# Side-chain changes in a minibinder against a CBS domain-containing protein

The target was a CBS domain-containing protein from Bacillota, possibly just one domain of it.

Target sequence: MNISFFLTPKKDVVCGLVTSTMRQIIEKMEYHRYTAIPLLDEEGKYVGTITEGDLLWKLKADNCYDSKKLENISLRDVPRHITNVPVSIEANIEDLILASTTQNFVPVVDDQGIFIGIIKRSDIITYCYQLIEGQGLMGKKTSLRAGA

Starting binder: ELYYLFILRPRDKNGKEYYLYFDWSDKGRYSLENQLKIVRFFKDALEELGFEVDLEMYEYYRSQ

Predicted structure:
């Protein structure tokens, strides 16, 4: 199974750059109502995840909510506490599911670490329903075994 | 070598039963713990979709 079937491609994903400011990212995440987004470097490589919690604790640590000052803080300087673990675009569905057990979205990268997009846990769940529907609901057996 | 076969049996509200088989014997890289995580993901997803799901697990031996 090719996991690219589930992919939300990079162009449709709200991302942050390490060079983005806290103000820019706070506004972007508020507008789109996201609690976590992928963070990319200037080469487009996936470097981690930035969360509302990361931003909140940075605000508290700096004791600063002034939007002028937030324009001077780049995401590079915001400590991150939880980072979504990426999978390769060449990963199989088993590896994708294992990654998704602890993450609401799974970043997808190429062999150079370049961010390609994400796969959402909800898209994998929808696939489970399509497996049942596509099998002809009259009790047909479906096997994932290949060496038994 | 010891291998595992998992069978999920989702049933819909009309009592119709389906079968999903999981066997990773040809891949060899997933621990039992990880196999269970994958199978439980499918079970939980199908239960969220309204199926009543039973899980069966069978052990078997395969000589080399």
């Amino acid at each position: 199974m090719n996991i690219s079937f589930f992919l939300t491609p990079k162009k449709d994903v709200v991302c942050g750059l390490v060079t983005s400011t806290m103000r820019q990212i706070i506004e972007k995440m508020e507008y789109h109502r996201y609690t976590a987004i992928p963070l990319l470097d200037e080469e487009g490589k996936y470097v981690g995840t930035i969360t509302e919690g990361d931003l909140l604790w940075k605000l508290k640590a700096d004791n600063c909510y002034d939007s002028k000052k937030l324009e001077n803080i780049s995401l590079r300087d915001v400590p991150r506490h939880i980072t979504n673990v990426p999978v390769s675009i060449e990963a199989n569905i088993e590896d994708l599911i294992l990654a998704s057990t602890t993450q609401n979205f799974v970043p997808v990268v190429d062999d150079q670490g370049i961010f390609i997009g994400i796969i959402k846990r909800s898209d994998i769940i929808t696939y489970c329903y399509q497996l049942i529907e596509g099998q002809g609901l009259m009790g047909k057996k479906t096997s994932l075994r290949a060496g038994a | 070598e010891l291998y595992y076969l998992f069978i999920l049996r989702p049933r819909d509200k009309n009592g119709k039963e389906y079968y999903l088989y999981f066997d990773w014997s040809d891949k060899g890289r997933y621990s039992l713990e990880n196999q269970l995580k994958i199978v439980r993901f499918f079970k939980d997803a199908l239960e969220e979709l309204g199926f009543e799901v039973d899980l069966e697990m069978y052990e078997y031996y395969r000589s080399q």

All structures and effects on binding here were computed, and none has been tested by experiment.

## The strands and the following loop

The first mutant combined P10V and D23E. Binder Pro10 grazed target Ile132, and binder Asp23 lay at the fringe of target Arg145 and Ala146. When the pair was modeled, the complex was destabilized. No reliable binding mode emerged to explain why, and the starting design remained the baseline, meaning the best design so far.

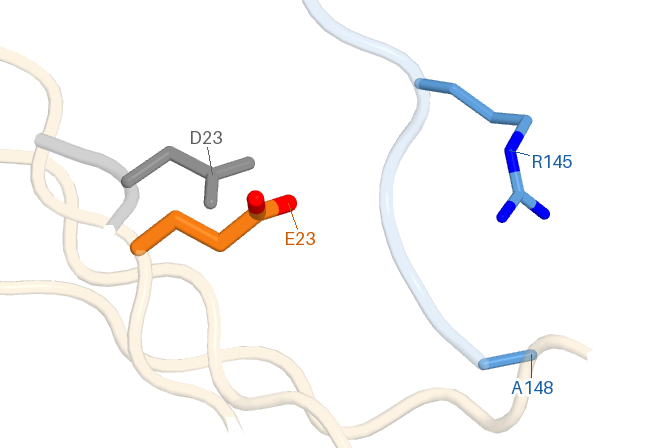
D23E near target Arg145 and Ala148, with the old side chain in gray, the new one in orange and target residues in blue. Here and below, any dashes link polar atoms that lie close in one sampled model; the description keeps to bonds found in a majority of the models.

Next came Y18W and K27R. Binder Tyr18 rested against target Ile132, while binder Lys27 formed a salt bridge with target Glu94. Together, the changes left predicted affinity about the same. Trp18 kept the Ile132 contact and hydrogen-bonded to that residue's backbone, but Arg27 found no lasting partner. Gain and loss may have canceled, and neither change was kept.

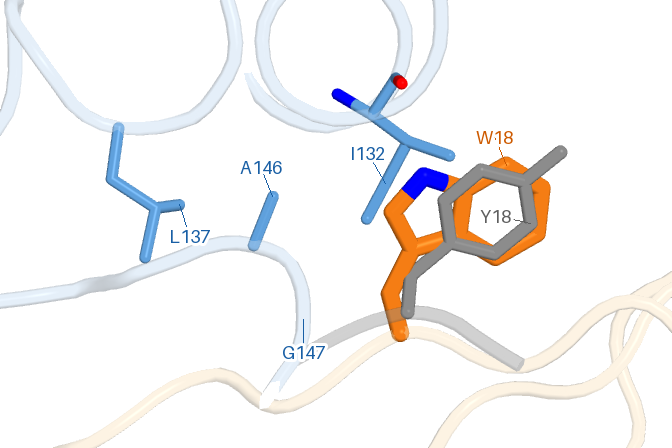
Y18W with target Ile132, Leu137, Ala146 and Gly147.

Y19E, Y30W and I38M were tried together. Binder Tyr19 skimmed the target's Gln135 and Lys140 to Thr142. Tyr30 hydrogen-bonded to target Asn92 and Asp95, and both it and binder Ile38 leaned on Glu94 and Leu98, with Ile38 also reaching Ile97. The predicted effect was a looser hold. Placement became uncertain, possibly because tryptophan lacks the hydroxyl suited to Tyr30's polar partners, and the mutant was dropped.

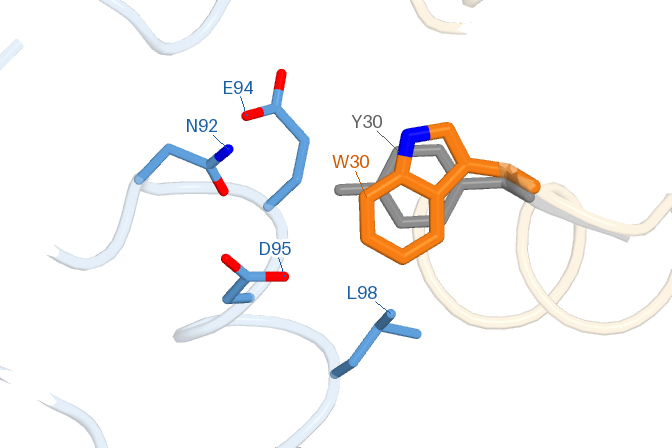
Y30W with target Asn92, Glu94, Asp95 and Leu98.

P10V and D23E then returned, joined by N34D in the helix, where binder Asn34 touched target Leu98. In this variant, the predicted hold was stronger, making it the baseline. The binder shifted: Val10 settled against target Ile132, Glu23 had no stable contact, and Asp34 stayed on Leu98. Binder Trp24 and Lys27 lost their hydrogen bond and salt bridge to target Glu94. Since the other two changes had fared worse alone, N34D made the difference in this background, though its contact didn't reveal how.

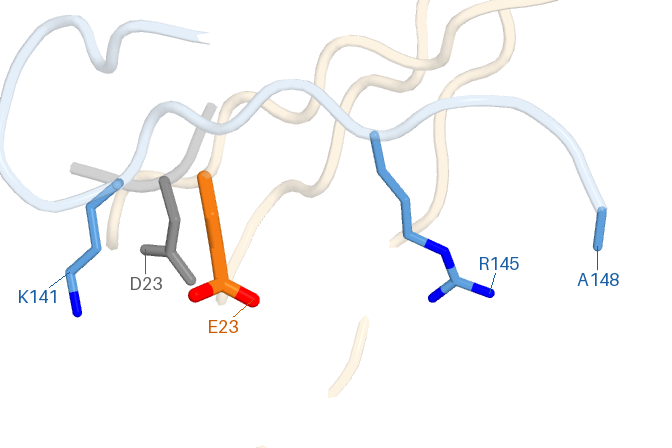
D23E with target Lys141, Arg145 and Ala148.

## The helix and its neighbors

L49F stood alone, replacing a binder leucine that lay against target Ile125 and Tyr129. When it was modeled, the complex was stabilized. Phe49 kept both partners, and the binder moved so that its Phe41 reached target Ile125 and its Trp24 regained the hydrogen bond to Glu94. The broad ring probably covered this hydrophobic patch better than leucine had. This mutant became the baseline.

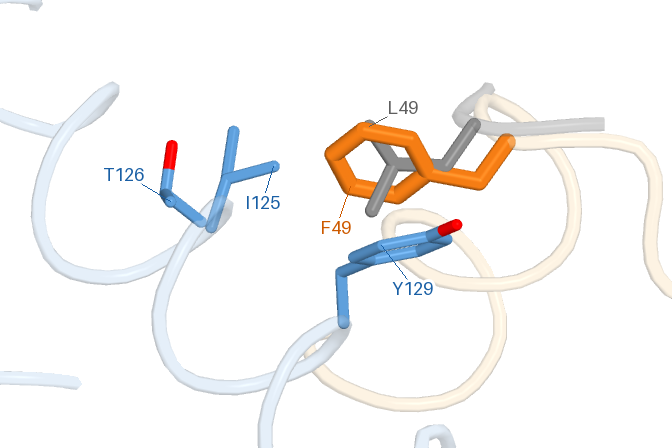
L49F with target Ile125, Thr126 and Tyr129.

The next mutant carried K37E, I38P and R62M. Binder Lys37 and Ile38 both touched target Leu98, Ile38 also met Glu94 and Ile97, and Arg62 had no regular partner. These changes sharply lowered predicted affinity and were discarded. The model gave no dependable arrangement. Proline can disrupt a helix, and Glu37 added negative charge to a face meeting an acidic stretch of target, so either could have contributed.

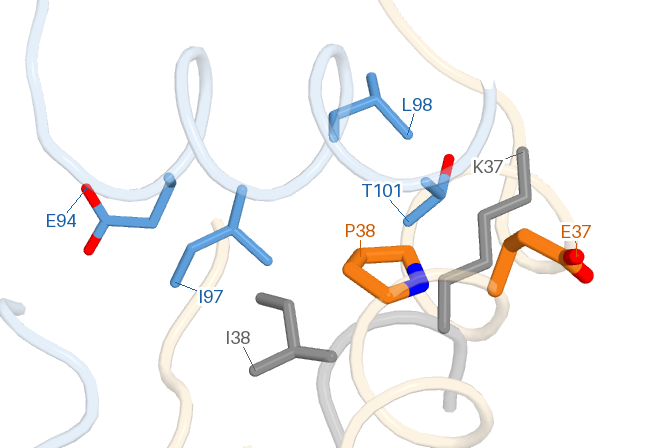
I38P and K37E with target Glu94, Ile97, Leu98 and Thr101.

Y18M, F22Y and R29H followed. Binder Tyr18 covered target Ile132, Phe22 had no consistent contact in this baseline, and Arg29 formed a salt bridge with target Asp95. The computed hold was far looser, so the baseline stood. With the binder's position unresolved, the cause was unclear, although a short, mostly neutral histidine would be a poor replacement in that salt bridge.

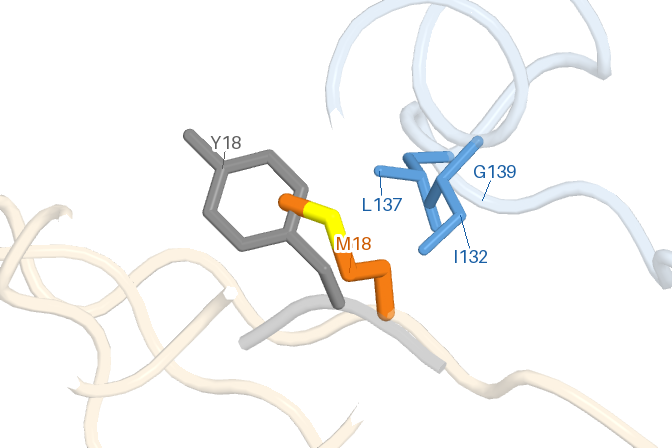
Y18M with target Ile132, Leu137 and Gly139.

Another mutant joined R29A, F41N and R62L. Besides the Arg29 salt bridge and the unengaged Arg62, this involved binder Phe41, which nestled among target Ile97, Arg121, Ile124, Ile125 and Cys128. In this variant, the predicted hold was much weaker, and it was set aside. No convincing complex formed. A small polar asparagine seemed ill suited to that largely greasy pocket, but the simultaneous loss of charge at 29 prevented a clean attribution.

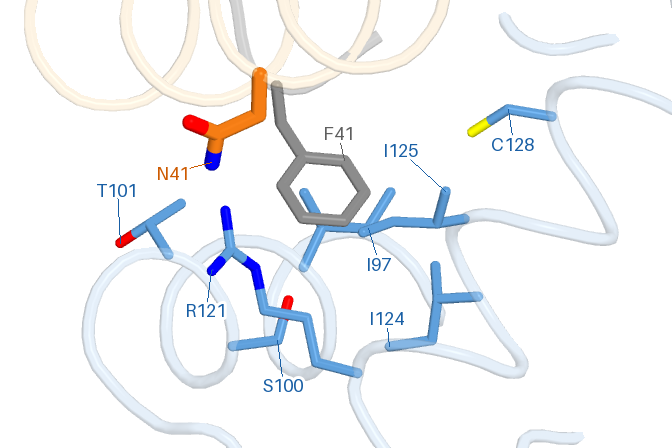
F41N, with the variant laid onto the earlier design's pose, among target Ile97, Ser100, Thr101, Arg121, Ile124, Ile125 and Cys128.

R29I, D34E and L46Q altered binder residues that met target Asp95, Leu98 and Ile132, respectively. When they were modeled, the complex was heavily destabilized, leaving the baseline in place. The binder could not be positioned with any certainty. Plausibly the swaps mismatched the surface twice, offering a hydrocarbon to an aspartate and a polar amide to an isoleucine.

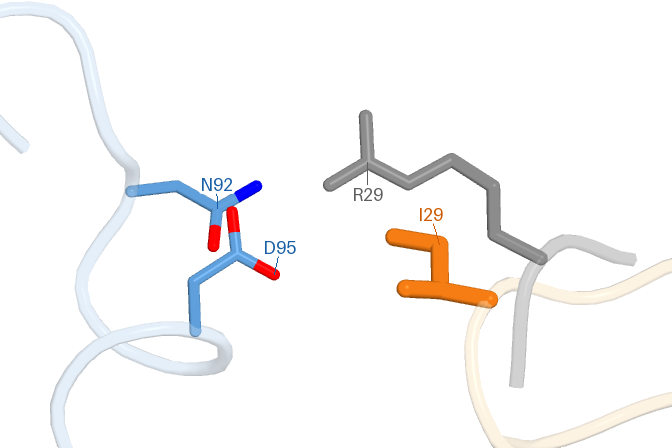
R29I with target Asn92 and Asp95.

Then came L20Y, W24F and R62Y. Binder Leu20 sat against target Ile132, Trp24 both touched and hydrogen-bonded to target Glu94, and Arg62 remained unengaged. The combination cut predicted affinity steeply and was not kept. No trustworthy structure resulted. Phenylalanine lacks tryptophan's ring NH for bonding to Glu94, and tyrosine may have been too bulky at 20.

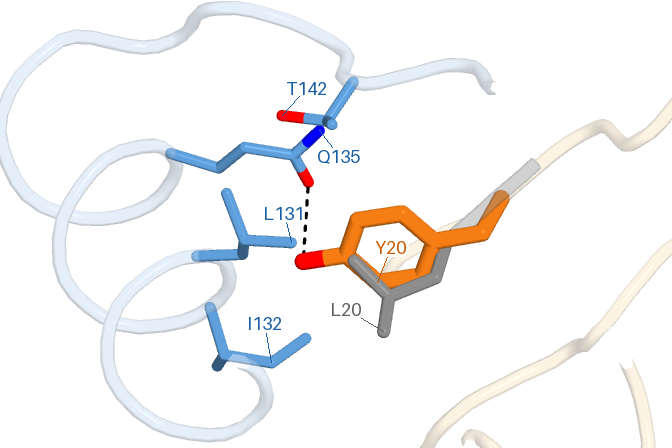
L20Y with target Leu131, Ile132, Gln135 and Thr142.

V10F, S25P and F42V made up the next mutant. Binder Val10 touched target Ile132, Ser25 had no fixed partner, and Phe42 lay against target Ile97 and Cys128. The modeled hold was looser, and the baseline stayed. Phe10 still met Ile132, Pro25 stayed unengaged, and Val42 only brushed Cys128. Binder Trp24 lost its hold on target Glu94, perhaps because the adjacent proline distorted the strand.

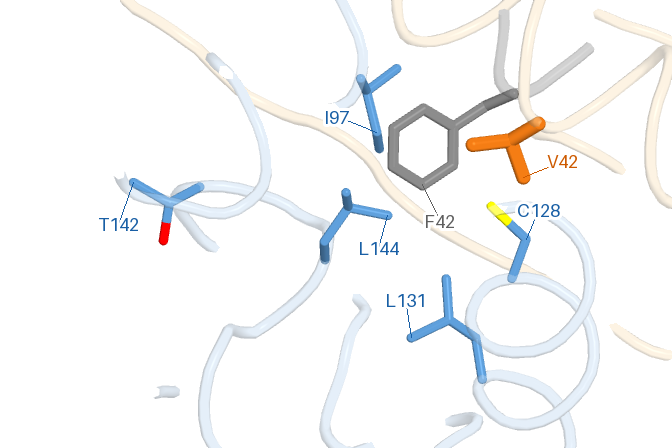
F42V with target Ile97, Cys128, Leu131, Thr142 and Leu144.

R29K was paired with E48I. Binder Arg29 bridged to target Asp95, while Glu48 only skirted target Ile125. In this variant, the predicted hold was stronger, and both changes entered the baseline. Lys29 preserved the salt bridge, Ile48 sat firmly against Ile125, and binder Phe49 gained target Thr126. Extending hydrophobic cover while keeping the charge pair was a likely explanation, though neither change was tested alone.

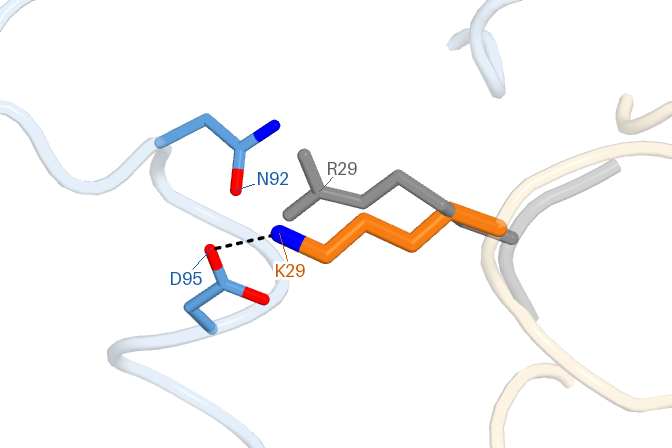
R29K with target Asn92 and Asp95.

The next set was E23Q, K37L and I38W. Binder Glu23 now shared a backbone hydrogen bond with target Ala146, Lys37 touched target Leu98, and Ile38 fitted against Glu94, Ile97 and Leu98. When the set was modeled, the complex was severely destabilized, so it was dropped. The docking was too uncertain to interpret, but tryptophan could well have overcrowded the space that isoleucine filled.

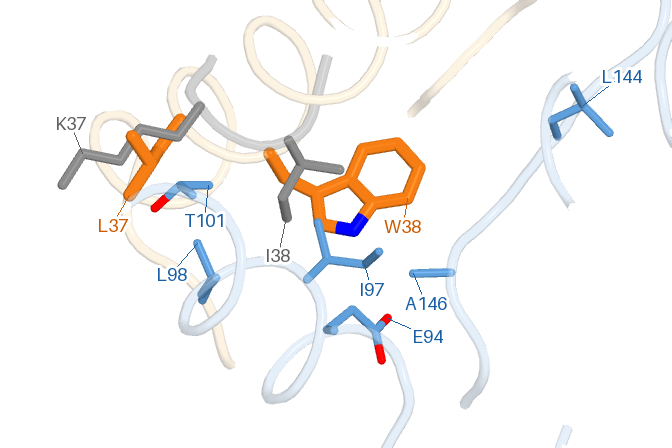
I38W and K37L with target Glu94, Ile97, Leu98, Thr101, Leu144 and Ala146.

## Where sheet and helix met the target

Y18L, L20F and R62K were combined. Binder Tyr18 and Leu20 shared target Ile132, Leu20 also reached Thr142, and Arg62 sat near the like-charged target Arg145. The changes lowered predicted affinity and were not retained. Leu18 touched Ile132 and Lys141, Phe20 kept only Ile132, and Lys62 had no persistent contact. Any relief from charge repulsion may have been outweighed by a poorer fit around Ile132.

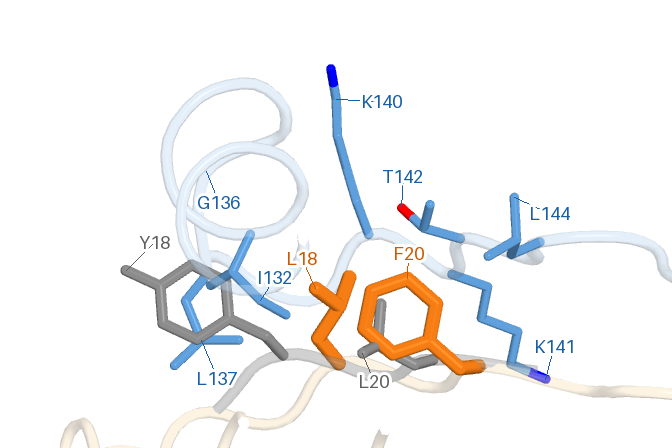
L20F and Y18L with target Ile132, Gly136, Leu137, Lys140, Lys141, Thr142 and Leu144.

F42V came back, this time with E17I and L55I. Binder Phe42 touched target Ile97, Cys128 and Leu144, whereas Glu17 and Leu55 made no sustained contact. The predicted hold was tighter, and this became the baseline. Val42 kept only Cys128, and neither new isoleucine engaged the target. Binder Leu20 gained target Leu131 and Phe41 gained Ser100, while Leu46 lost Cys128. The smaller valine may have let its neighbors settle, but F42V had also appeared in a weaker mutant, so its value remained uncertain.

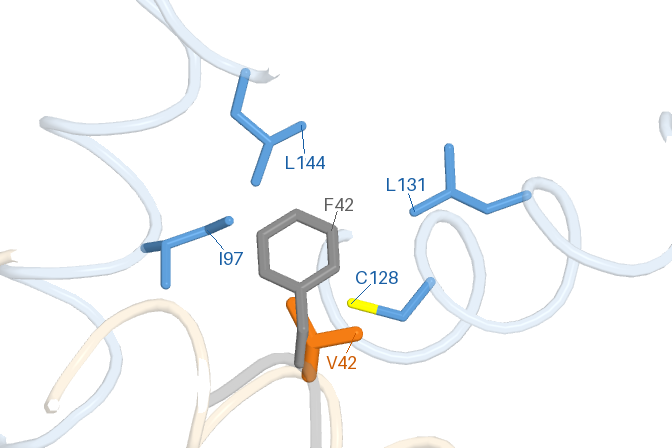
F42V with target Ile97, Cys128, Leu131 and Leu144.

Y19Q, Y21T and F41A each replaced a binder aromatic. Tyr19 grazed target Gly139 and Lys140, and Tyr21 lay on Lys141 while pairing backbones with Thr142. Phe41 filled the target pocket lined by Ile97, Ser100, Thr101, Arg121, Ile124, Ile125 and Cys128. In this variant, the computed hold was weaker, and the baseline stood. Gln19 lost contact, Thr21 merely skimmed Thr142 and Ser143, and Ala41 hardly reached Ile97 and Thr101. Binder Phe49 also lost target Thr126. The emptied pocket and lost backbone pairing probably both mattered.

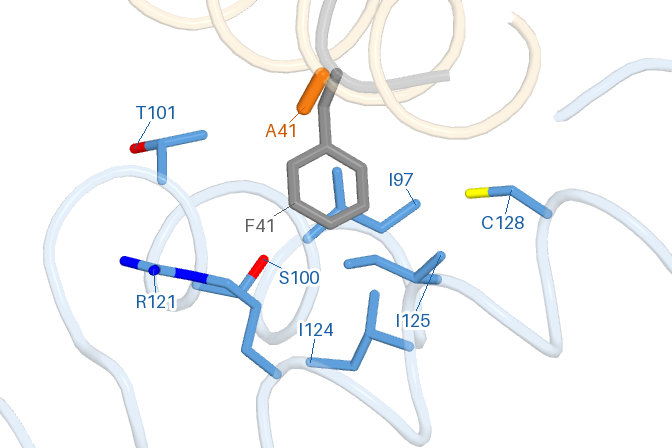
F41A with target Ile97, Ser100, Thr101, Arg121, Ile124, Ile125 and Cys128.

## Around the edges of the interface

E59S changed a glutamate in the binder's third strand that had no stable target contact. When it was modeled, the complex was destabilized, and Glu59 was retained. Ser59 made no contact either, so the interface offered no explanation.

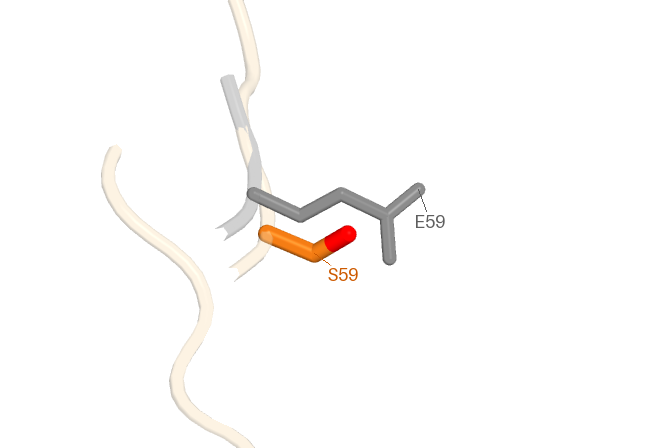
E59S, with no target residue close enough to draw.

D26A, R40N and D44N removed charges from the binder's loop and helix, none of which engaged the target consistently. They reduced predicted affinity and were discarded. The replacements stayed out of contact, yet the binder shifted, hinting at an indirect effect through its own structure.

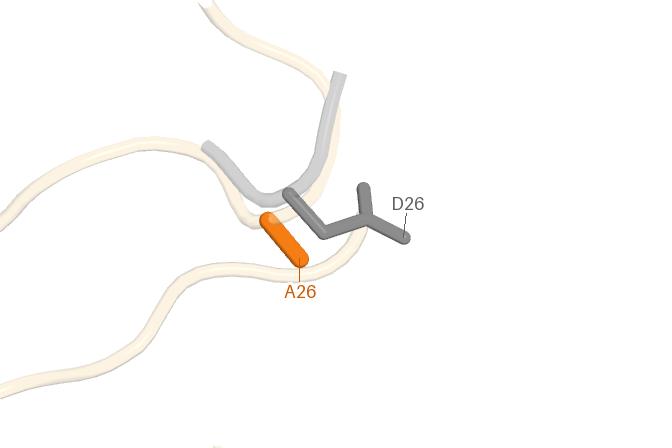
D26A, with no target residue near enough to show.

E1G and L36K altered the binder's N-terminus and helix, again at residues without lasting target contacts. The predicted hold was looser, so the baseline was kept. Neither new residue engaged the target, and the contacts left the result unexplained.

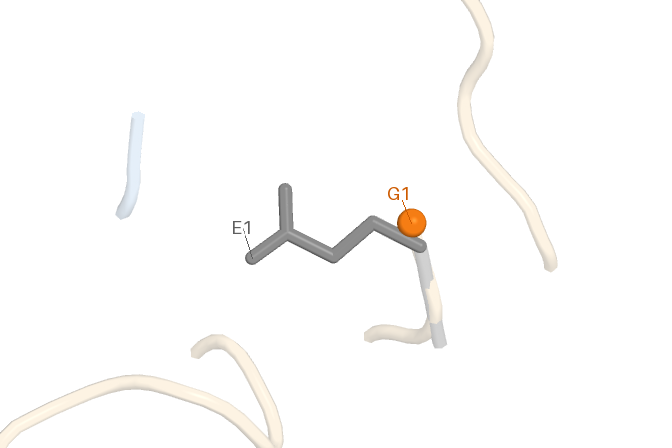
E1G, with no target residue within drawing range.

## The complete interface

The best design overall was the mutant that added E17I, F42V and L55I, and it also carried P10V, D23E, N34D, L49F, R29K and E48I. Its interface was modeled with confidence, and it was predicted to bind far better than the start.

Final binder: ELYYLFILRVRDKNGKIYYLYFEWSDKGKYSLEDQLKIVRFVKDALEIFGFEVDIEMYEYYRSQ

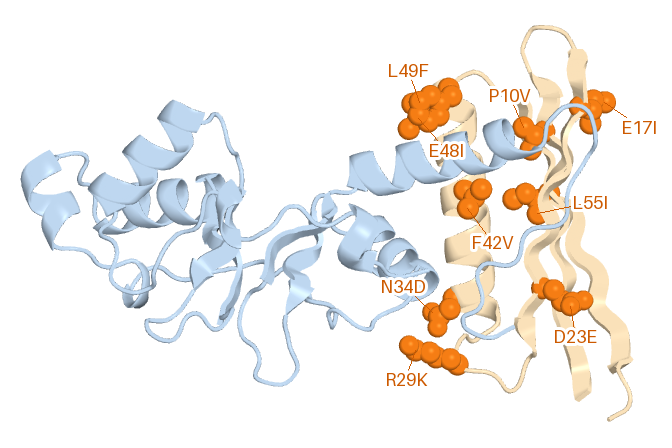
The whole final complex, with the target in pale blue, the binder in pale orange and side chains that differ from the start as orange spheres.

The predictions favored a continuous hydrophobic face against the target's helices. Binder Phe41 occupied the pocket between target Ile97 and Ile124, with the mid-sized Ile38 beside it and the small Val42 and Ala45 over Cys128. Ile48 and Phe49 covered target Ile125, and Phe49 extended to Thr126 and Tyr129, with the aromatic at 49 supported by a single-change comparison. Binder Val10, Tyr18, Leu20, Leu46 and Phe51 surrounded target Ile132.

Around that face, the models favored specific polar partners: a positive residue at binder position 29 for target Asp95, Tyr30 for Asn92 and Asp95, and Trp24 for Glu94. Binder Tyr21 paired backbones with target Thr142, and Glu23 ended up in a salt bridge with Arg145. Aspartate was preferred to asparagine at binder position 34, for unclear reasons.

The predictions argued against shrinking binder Phe41, replacing Ile38, removing the charge at 29, enlarging Leu20, making Leu46 polar, or putting proline at 25 or 38. Each warning came from combined changes and so was tentative. Even positions outside the interface were not free to vary, as the weaker predicted binding of E59S showed.